# Side-chain replacements in a minibinder against a bacterial mRNA interferase

The site on this bacterial mRNA interferase posed a problem of mixed chemistry. Leucine, alanine and proline offered nonpolar surface, but they lay among acidic side chains, an arginine and loops rich in polar groups. A binder had to cover the greasy patches without stranding a charge or leaving a buried polar group unpartnered.

Target sequence: MQRGDIWWASAATPKDPEPGNRQPVLIVQVNAFNRSNIPTVLVATVTSNVDLAEAPGNVQLTRKQSRLPKSSVVDVSRIFTLDRRHLIERVGQIPTKQMTAVEDGLRLTLAL

Starting binder sequence: SLSVAEQIKEALERVKKNYPDDYDKVKKFADKQLKRAKEEGFIEPSLSHINQLLQIFLLYFKRKREKEQQQ

Predicted complex (target, then binder):
């Protein structure tokens, strides 16, 4: 599990849905933490609501860039902490150019 | 104190007043998301999240204007 990976995760909210429901997330946590014993990971939401790409800082991913079945958007305004046990299956790492755009969007959203 | 719905209206008025060339695009975006709004879920935003996205639009336009003024 590395920064820039998309993973299928079980529902990361307190209202965890029935088994078999899963959502894609993008790992944004620094790899020093990812390699540690820290039981949690910081993630950004990945959504099929492609109109969210219109918001500044968000990054649209093609199916090829994400390896997901649909075009999607990394929503840098929806960041949350996830217990690692909710990570089900690795999809793959997004290309460096798109990850750089996500990082710029995080800086915008956080006013850094 | 303003409700979230009132905060959304206020944010759109600030875009209209301060960034009129961008207003139609932002209004159209907000209207699309408001039609989809749900209290929870990863796919559709809540009203609170739509308000946050509008604040991010305002921040983005402010920074863009400041960068152009350095030109």
């Amino acid at each position: 599990m590395q920064r820039g990976d998309i993973w299928w995760a079980s529902a990361a909210t307190p209202k965890d849905p029935e088994p078999g429901n899963r959502q894609p997330v993008l790992i944004v946590q620094v790899n020093a933490f990812n390699r540690s014993n820290i039981p949690t990971v910081l993630v950004a939401t990945v959504t099929s609501n492609v109109d969210l790409a219109e918001a500044p800082g968000n990054v649209q991913l093609t199916r090829k860039q994400s390896r997901l079945p649909k075009s999607s958007v990394v929503d840098v305004s929806r960041i949350f902490t996830l217990d690692r046990r909710h990570l089900i299956e690795r999809v793959g790492q997004i290309p460096t150019k798109q990850m750089t755009a996500v990082e710029d969007g995080l800086r915008l959203t956080l006013a850094l | 104190s303003l409700s979230v719905a009132e905060q959304i209206k206020e944010a759109l008025e600030r875009v209209k007043k301060n960034y009129p060339d961008d207003y139609d695009k932002v209004k159209k975006f907000a209207d699309k998301q408001l039609k989809r709004a749900k209290e929870e879920g990863f796919i559709e935003p809540s009203l609170s999240h739509i308000n946050q996205l509008l604040q991010i639009f305002l921040l983005y336009f402010k920074r863009k204007r400041e960068k152009e003024q350095q030109q």

The 71-residue minibinder met the target with its second helix, its third helix and the loop between them. All structures and outcomes described here were computed, not measured. Each round made one or more replacements in the running best and was compared with it.

## Round 1: Q33F

Q33F, in the binder's second helix, made predicted binding much weaker. Gln33 had hydrogen-bonded to the target's Asn49 while resting against its Leu52. A phenyl ring cannot form that bond and takes more room, either of which could have mattered. The variant could not be placed reliably, and the starting design remained the running best.

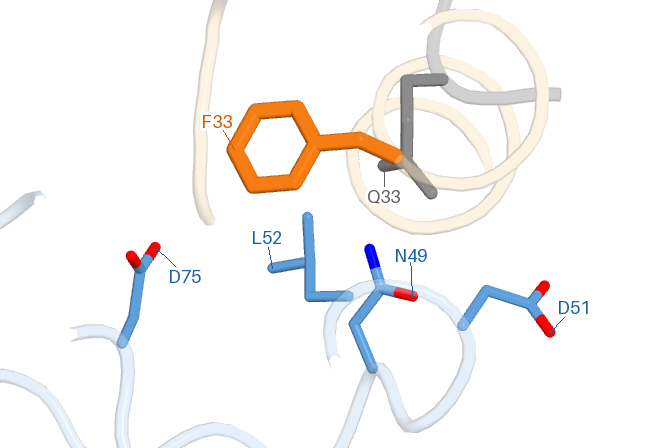
Q33F laid onto the earlier pose near Asn49, Asp51, Leu52 and Asp75, with the old side chain gray, the new one orange and target residues blue. In every panel, a dashed line is a polar contact in that particular model; the text counts only contacts that most of the models share.

## Round 2: K32H

Predicted affinity decreased with K32H, which was dropped. Lys32, in the second helix, had formed salt bridges with the target's Asp51 and Glu54. Histidine is shorter and mostly neutral, so it probably served this acidic pair poorly, although the variant's position was too uncertain to tell.

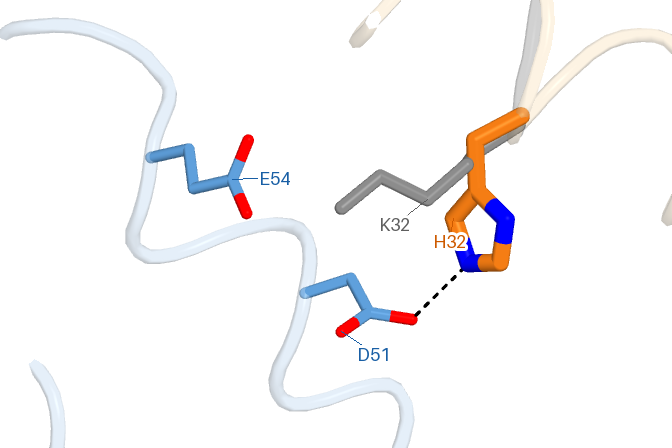
K32H beside the target's Asp51 and Glu54.

## Round 3: F57W

F57W came out ahead in the prediction and became the running best. Phe57, in the third helix, had lain against the target's Ala55 and Pro56. Tryptophan kept both contacts and extended to the target's Glu54. Its broader ring system plausibly covered more of this surface, where small side chains leave room for a flat aromatic face.

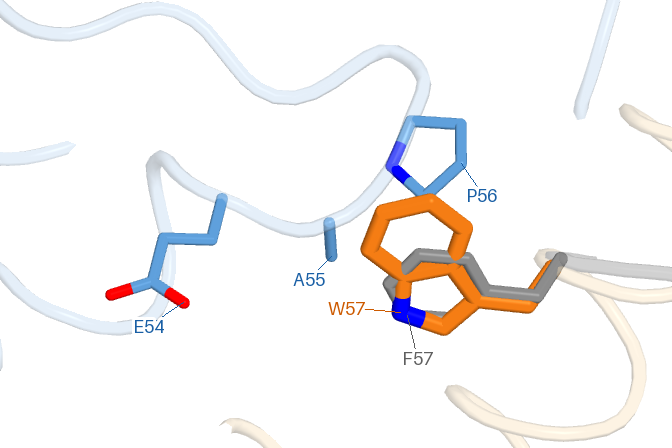
F57W with the target's Glu54, Ala55 and Pro56.

## Round 4: E44N, P45L and W57S

Together, E44N, P45L and W57S sharply decreased predicted affinity and were discarded. In the binder's loop, Glu44 had formed a salt bridge with the target's Arg78, and Pro45 had grazed the target's Asn49. The replacements removed a charge, a backbone constraint and the ring covering target residues 54 to 56. No dependable complex emerged, and the three effects could not be separated.

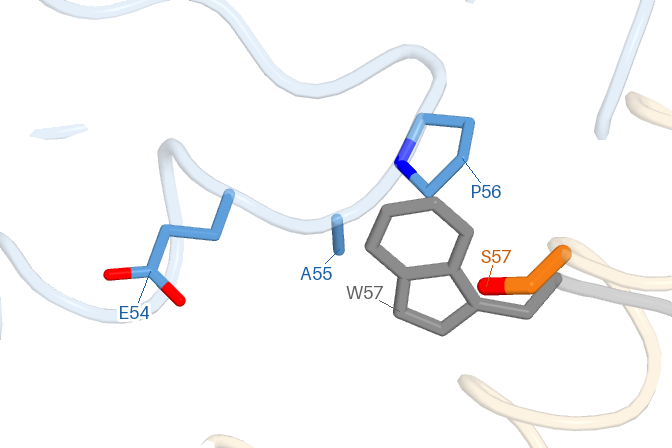
W57S near the target's Glu54, Ala55 and Pro56.

## Round 5: E44P, Q52R and Y60F

The combination of E44P, Q52R and Y60F fell far behind in the prediction and was not kept. Proline removed the loop's charge pairing with the target's Arg78. In the third helix, Gln52 had only brushed the target's Ser77, while Tyr60, which now lost its hydroxyl, had leaned on the target's Pro56 and Leu108. With the binding arrangement unresolved, no single replacement could be blamed.

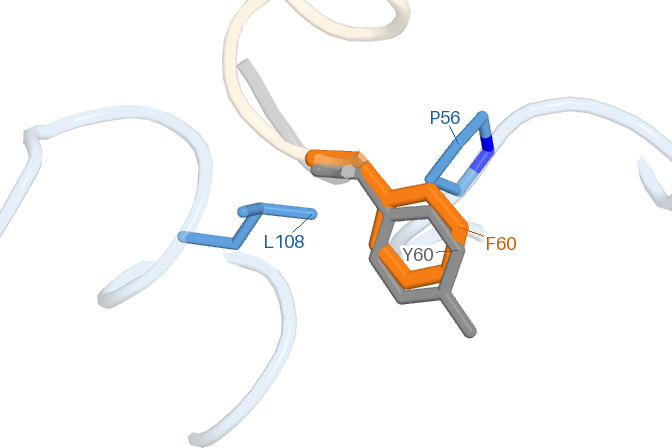
Y60F near the target's Pro56 and Leu108.

## Round 6: F29Y, K32R and P45E

Predicted binding was weaker with F29Y, K32R and P45E, so the running best stood. Phe29, in the second helix, had touched the target's Leu52, Glu54 and Ala55, whereas tyrosine retained only Glu54. Arg32 preserved the salt bridge to Glu54, and Glu45 made a new one to the target's Arg78.

Other contacts shifted in both directions, with the binder's Gln33 leaving the target's Leu52 and its His49 arriving there. Poorer nonpolar contact at position 29 may have outweighed the added charge pair, but this round did not isolate it.

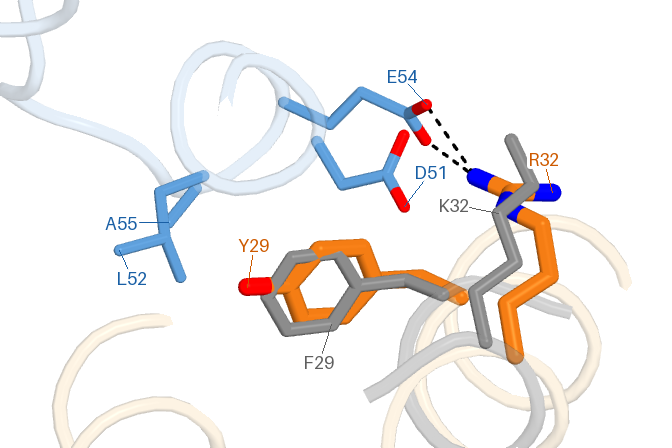
F29Y and K32R among the target's Asp51, Leu52, Glu54 and Ala55.

## Round 7: L59R

L59R increased predicted affinity and joined Trp57 in the running best. Leu59, in the third helix, had simply rested on the target's Leu108. Arginine kept that contact, reached the target's Ala111 and hydrogen-bonded to the backbone of Leu108. It probably suited this spot because its long stem can cover nonpolar surface while its tip donates to a carbonyl near the end of a target helix.

Nearby, the binder's Ile56 gained contact with the target's Leu108 and Thr109, while the binder's Arg63 let go of Ala111.

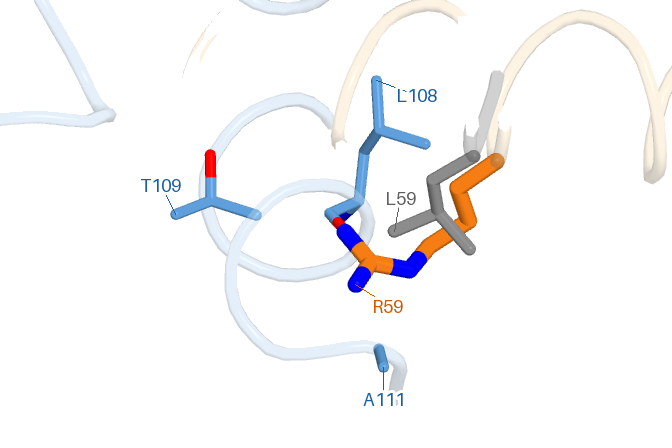
L59R with the target's Leu108, Thr109 and Ala111.

## Round 8: K25R

K25R left predicted binding essentially unchanged and was not adopted. Neither lysine nor arginine at this second-helix position held a lasting contact with the target, consistent with a like-for-like exchange of charge outside the interface.

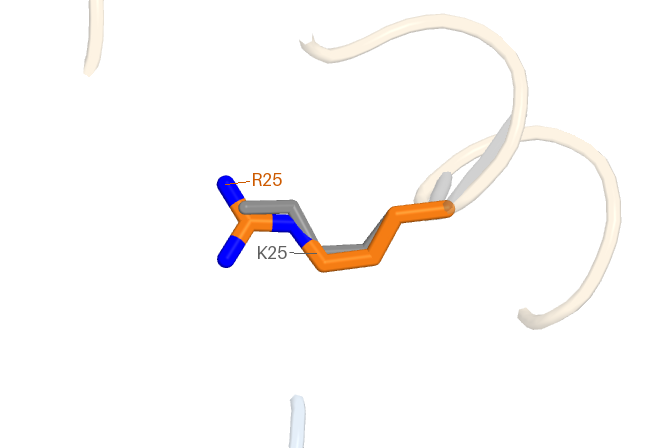
K25R, with no target residue close enough to be drawn.

## Round 9: E44Y, W57D and R63W

A large decrease in predicted affinity followed E44Y, W57D and R63W, and all were set aside. Glu44 had by now been only lightly touching the target's Arg78. Aspartate at 57 replaced a broad ring with a negative charge near the target's Glu54. Tryptophan at 63 displaced an arginine that had contacted the target's Leu108 and bonded to the backbone of its Leu112. Several causes were thus plausible, and the variant found no clear placement.

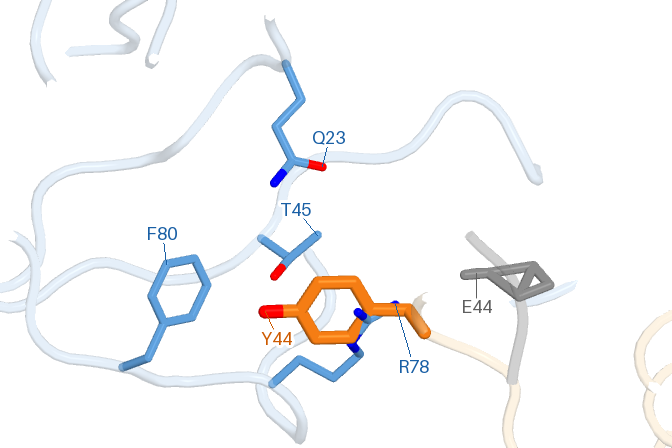
E44Y laid onto the earlier pose near the target's Gln23, Thr45, Arg78 and Phe80.

## Round 10: R59H

With R59H, predicted binding became much weaker, and Arg59 stayed. Histidine still touched the target's Leu108 and bonded to its backbone, but no longer reached Ala111. The binder's Ile56 lost the target's Leu108 and Thr109, and its Arg63 lost the bond to Leu112, although the binder's loop picked up contacts. The hydrogen bond alone was evidently insufficient; arginine's reach or charge may have supported the whole patch.

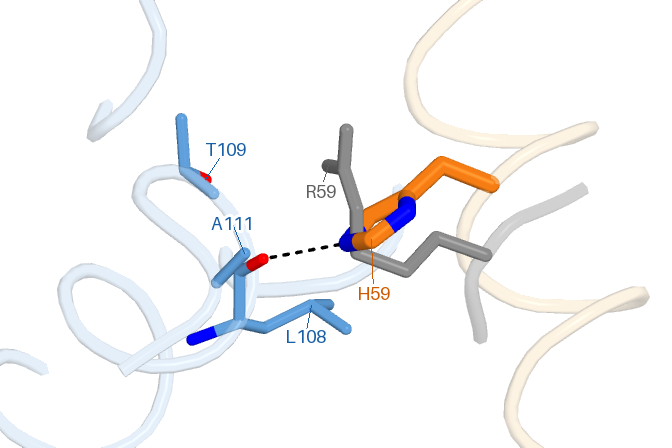
R59H beside the target's Leu108, Thr109 and Ala111.

## Round 11: R36Q, L53R and R59D

R36Q, L53R and R59D together put the design far behind in the prediction, and none was retained. Arg36, in the second helix, had hydrogen-bonded to the target's Asn49. Leu53, in the third, had skimmed the target's Leu52, Ala55, Asp75 and Ser77, a space where arginine may have been crowded. Aspartate at 59 could not donate to the target's Leu108 carbonyl. These remained possibilities, since the modelled complex was unreliable.

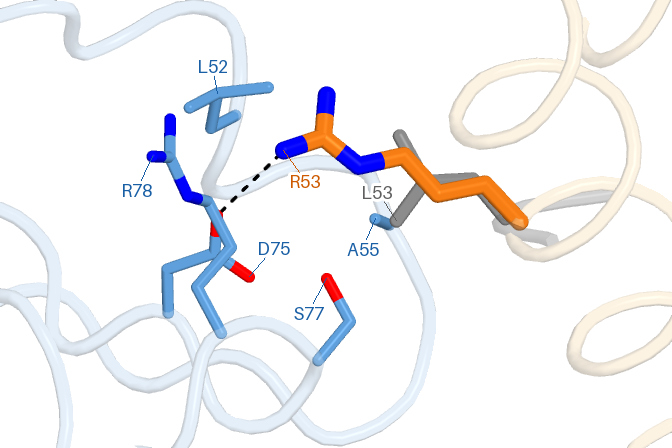
L53R among the target's Leu52, Ala55, Asp75, Ser77 and Arg78.

## Round 12: F29L, E44K and L53M

Predicted affinity decreased steeply with F29L, E44K and L53M, leaving the running best unchanged. Leucine removed the ring that had spanned the target's Leu52, Glu54 and Ala55. Lysine brought a positive charge near the target's Arg78, and methionine altered a side chain with only glancing contacts. The variant had no well-defined position from which to apportion the loss.

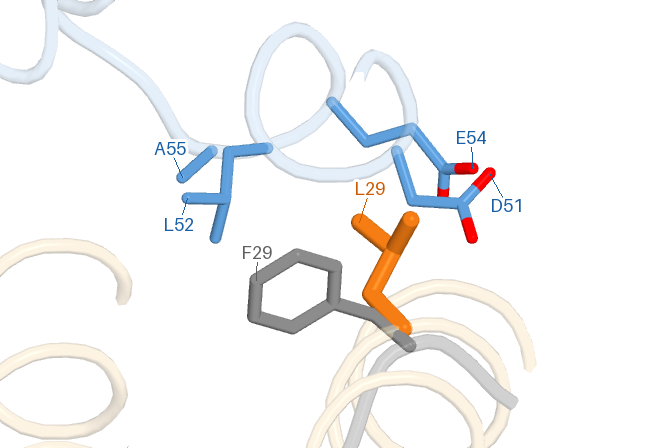
F29L laid onto the earlier pose near the target's Asp51, Leu52, Glu54 and Ala55.

## Round 13: R36D

R36D weakened predicted binding and was rejected. Arg36 had lain along the target's Asn49 and hydrogen-bonded to it, whereas aspartate made no persistent target contact. It was probably too short, and its charge was a poor match for the target's nearby Asp51.

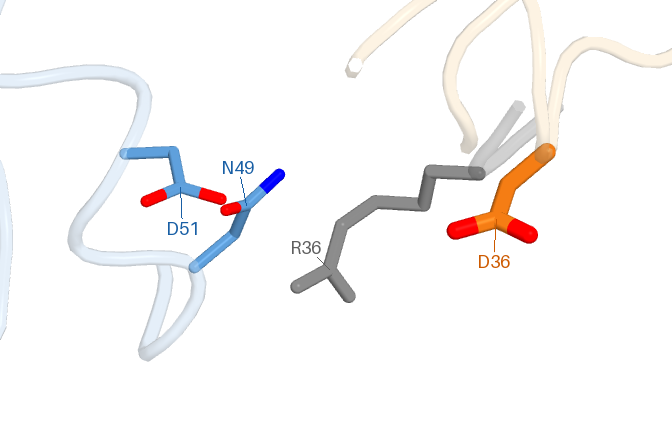
R36D near the target's Asn49 and Asp51.

## Round 14: F29L

On its own, F29L came out far behind in the prediction, so Phe29 was kept. The ring's contacts with the target's Leu52, Glu54 and Ala55 gave way to an uncertain arrangement. This replacement alone could therefore have accounted for round 12. Leucine is also nonpolar, so the ring's size and flat shape seem to have mattered.

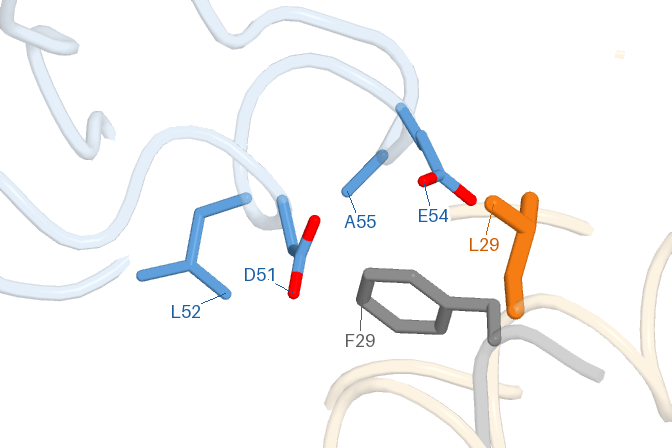
The single replacement F29L laid onto the earlier pose beside the target's Asp51, Leu52, Glu54 and Ala55.

## Round 15: W57Q

Predicted binding was far weaker after W57Q, which was abandoned. Trp57 had covered the target's Glu54, Ala55 and Pro56, and with glutamine the binder could no longer be positioned with confidence. This suggested a need for a broad aromatic surface, in keeping with the earlier combinations that put serine or aspartate here.

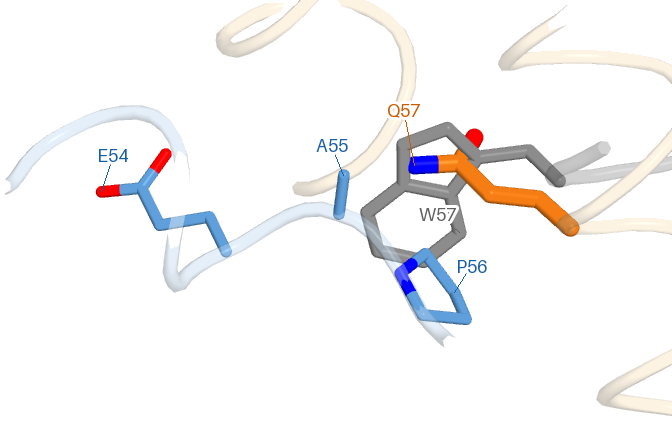
W57Q near the target's Glu54, Ala55 and Pro56.

## Round 16: Q52R, L53I and L58E

Q52R, L53I and L58E, all in the third helix, strengthened predicted binding and were carried forward together. Where Gln52 had grazed the target's Ser77, arginine lay against it and hydrogen-bonded to its backbone. Ile53 made only light contacts, much as leucine had, and neither leucine nor glutamate at 58 engaged the target steadily. The binder's Phe42 also gained contact with the target's Gln23 and Phe80, and a backbone hydrogen bond to its Arg78.

Arg52 offered the most visible explanation, but it was never tested alone and had been part of the set that fell behind in round 5.

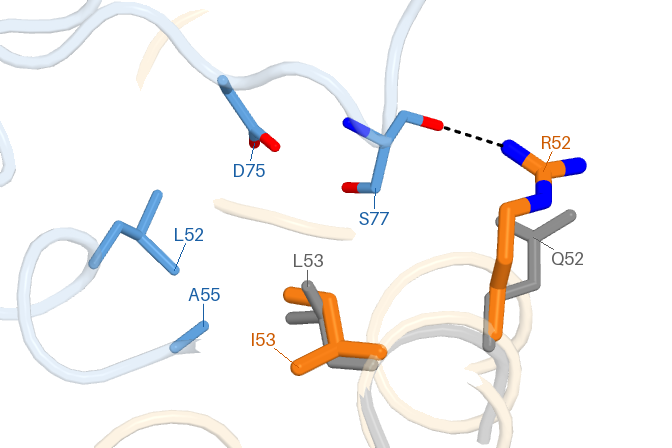
L53I and Q52R with the target's Leu52, Ala55, Asp75 and Ser77.

## Round 17: K25R

Made in the updated running best, K25R decreased predicted affinity and was left out. Lys25 had no stable target contact, while arginine just reached the target's Glu54. Meanwhile the binder's Lys32 lost its salt bridge to Glu54 and gained contact with the target's Asp51. The arginine may have disturbed that pairing, but because the same replacement had been neutral in round 8, any such effect appeared to depend on the surrounding design.

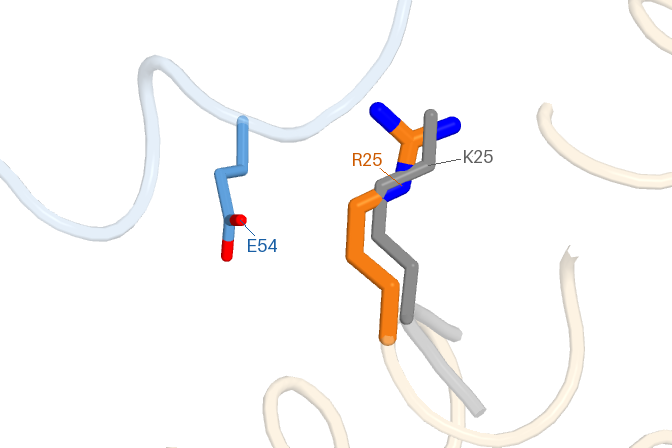
K25R near the target's Glu54.

## Round 18: Q33E

Q33E came out behind in the prediction, and Gln33 remained. Glutamate preserved the hydrogen bond to the target's Asn49, but lost contact with its Leu52 and placed a negative charge near its Asp51. The binder's Phe29 and Phe42 also lost contacts. Since glutamate and glutamine are nearly the same shape, charge repulsion was the likely cause.

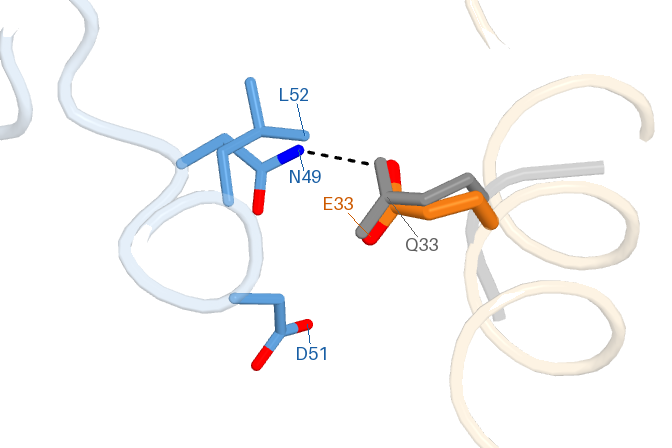
Q33E among the target's Asn49, Asp51 and Leu52.

## The final design

The best design overall came from round 16 and carried Q52R, L53I, F57W, L58E and L59R. Its interface was modelled with confidence, and its predicted binding was far stronger than that of the starting design.

Final binder sequence: SLSVAEQIKEALERVKKNYPDDYDKVKKFADKQLKRAKEEGFIEPSLSHINRILQIWERYFKRKREKEQQQ

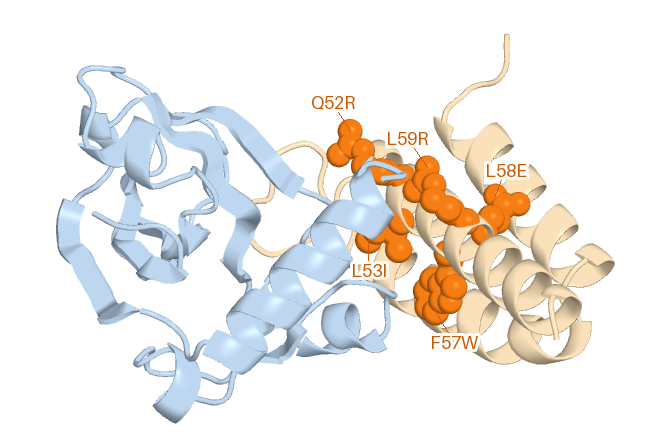
The final complex, with the target pale blue, the binder pale orange and side chains that differ from the start shown as orange spheres.

## What this target wants from a binder

The predictions favored aromatic cover for the target's surface from Leu52 to Pro56: phenylalanine at binder position 29 and tryptophan at 57. Beside it, the target's Asn49, Asp51 and Glu54 were best served by long, positively charged side chains at 32 and 36, Lys and Arg respectively, and a neutral glutamine at 33.

Near the target's C-terminus, the predictions favored arginine at binder position 59, combining nonpolar contact with a hydrogen bond to the target's backbone. Arg52 played a similar part at the target's Ser77, though it was favored only as one of a group. The binder's Phe42, Ile43, Glu44, His49, Ile56, Tyr60 and Arg63 completed the modelled interface, but none was varied alone, so their requirements stayed open.

The predictions argued against removing the ring at binder position 29 or 57, placing acids at 33 or 36 near the target's Asp51, and substituting histidine for the long basic side chains at 32 or 59. A phenyl ring at 33 was strongly disfavored, and arginine at 25 offered no benefit.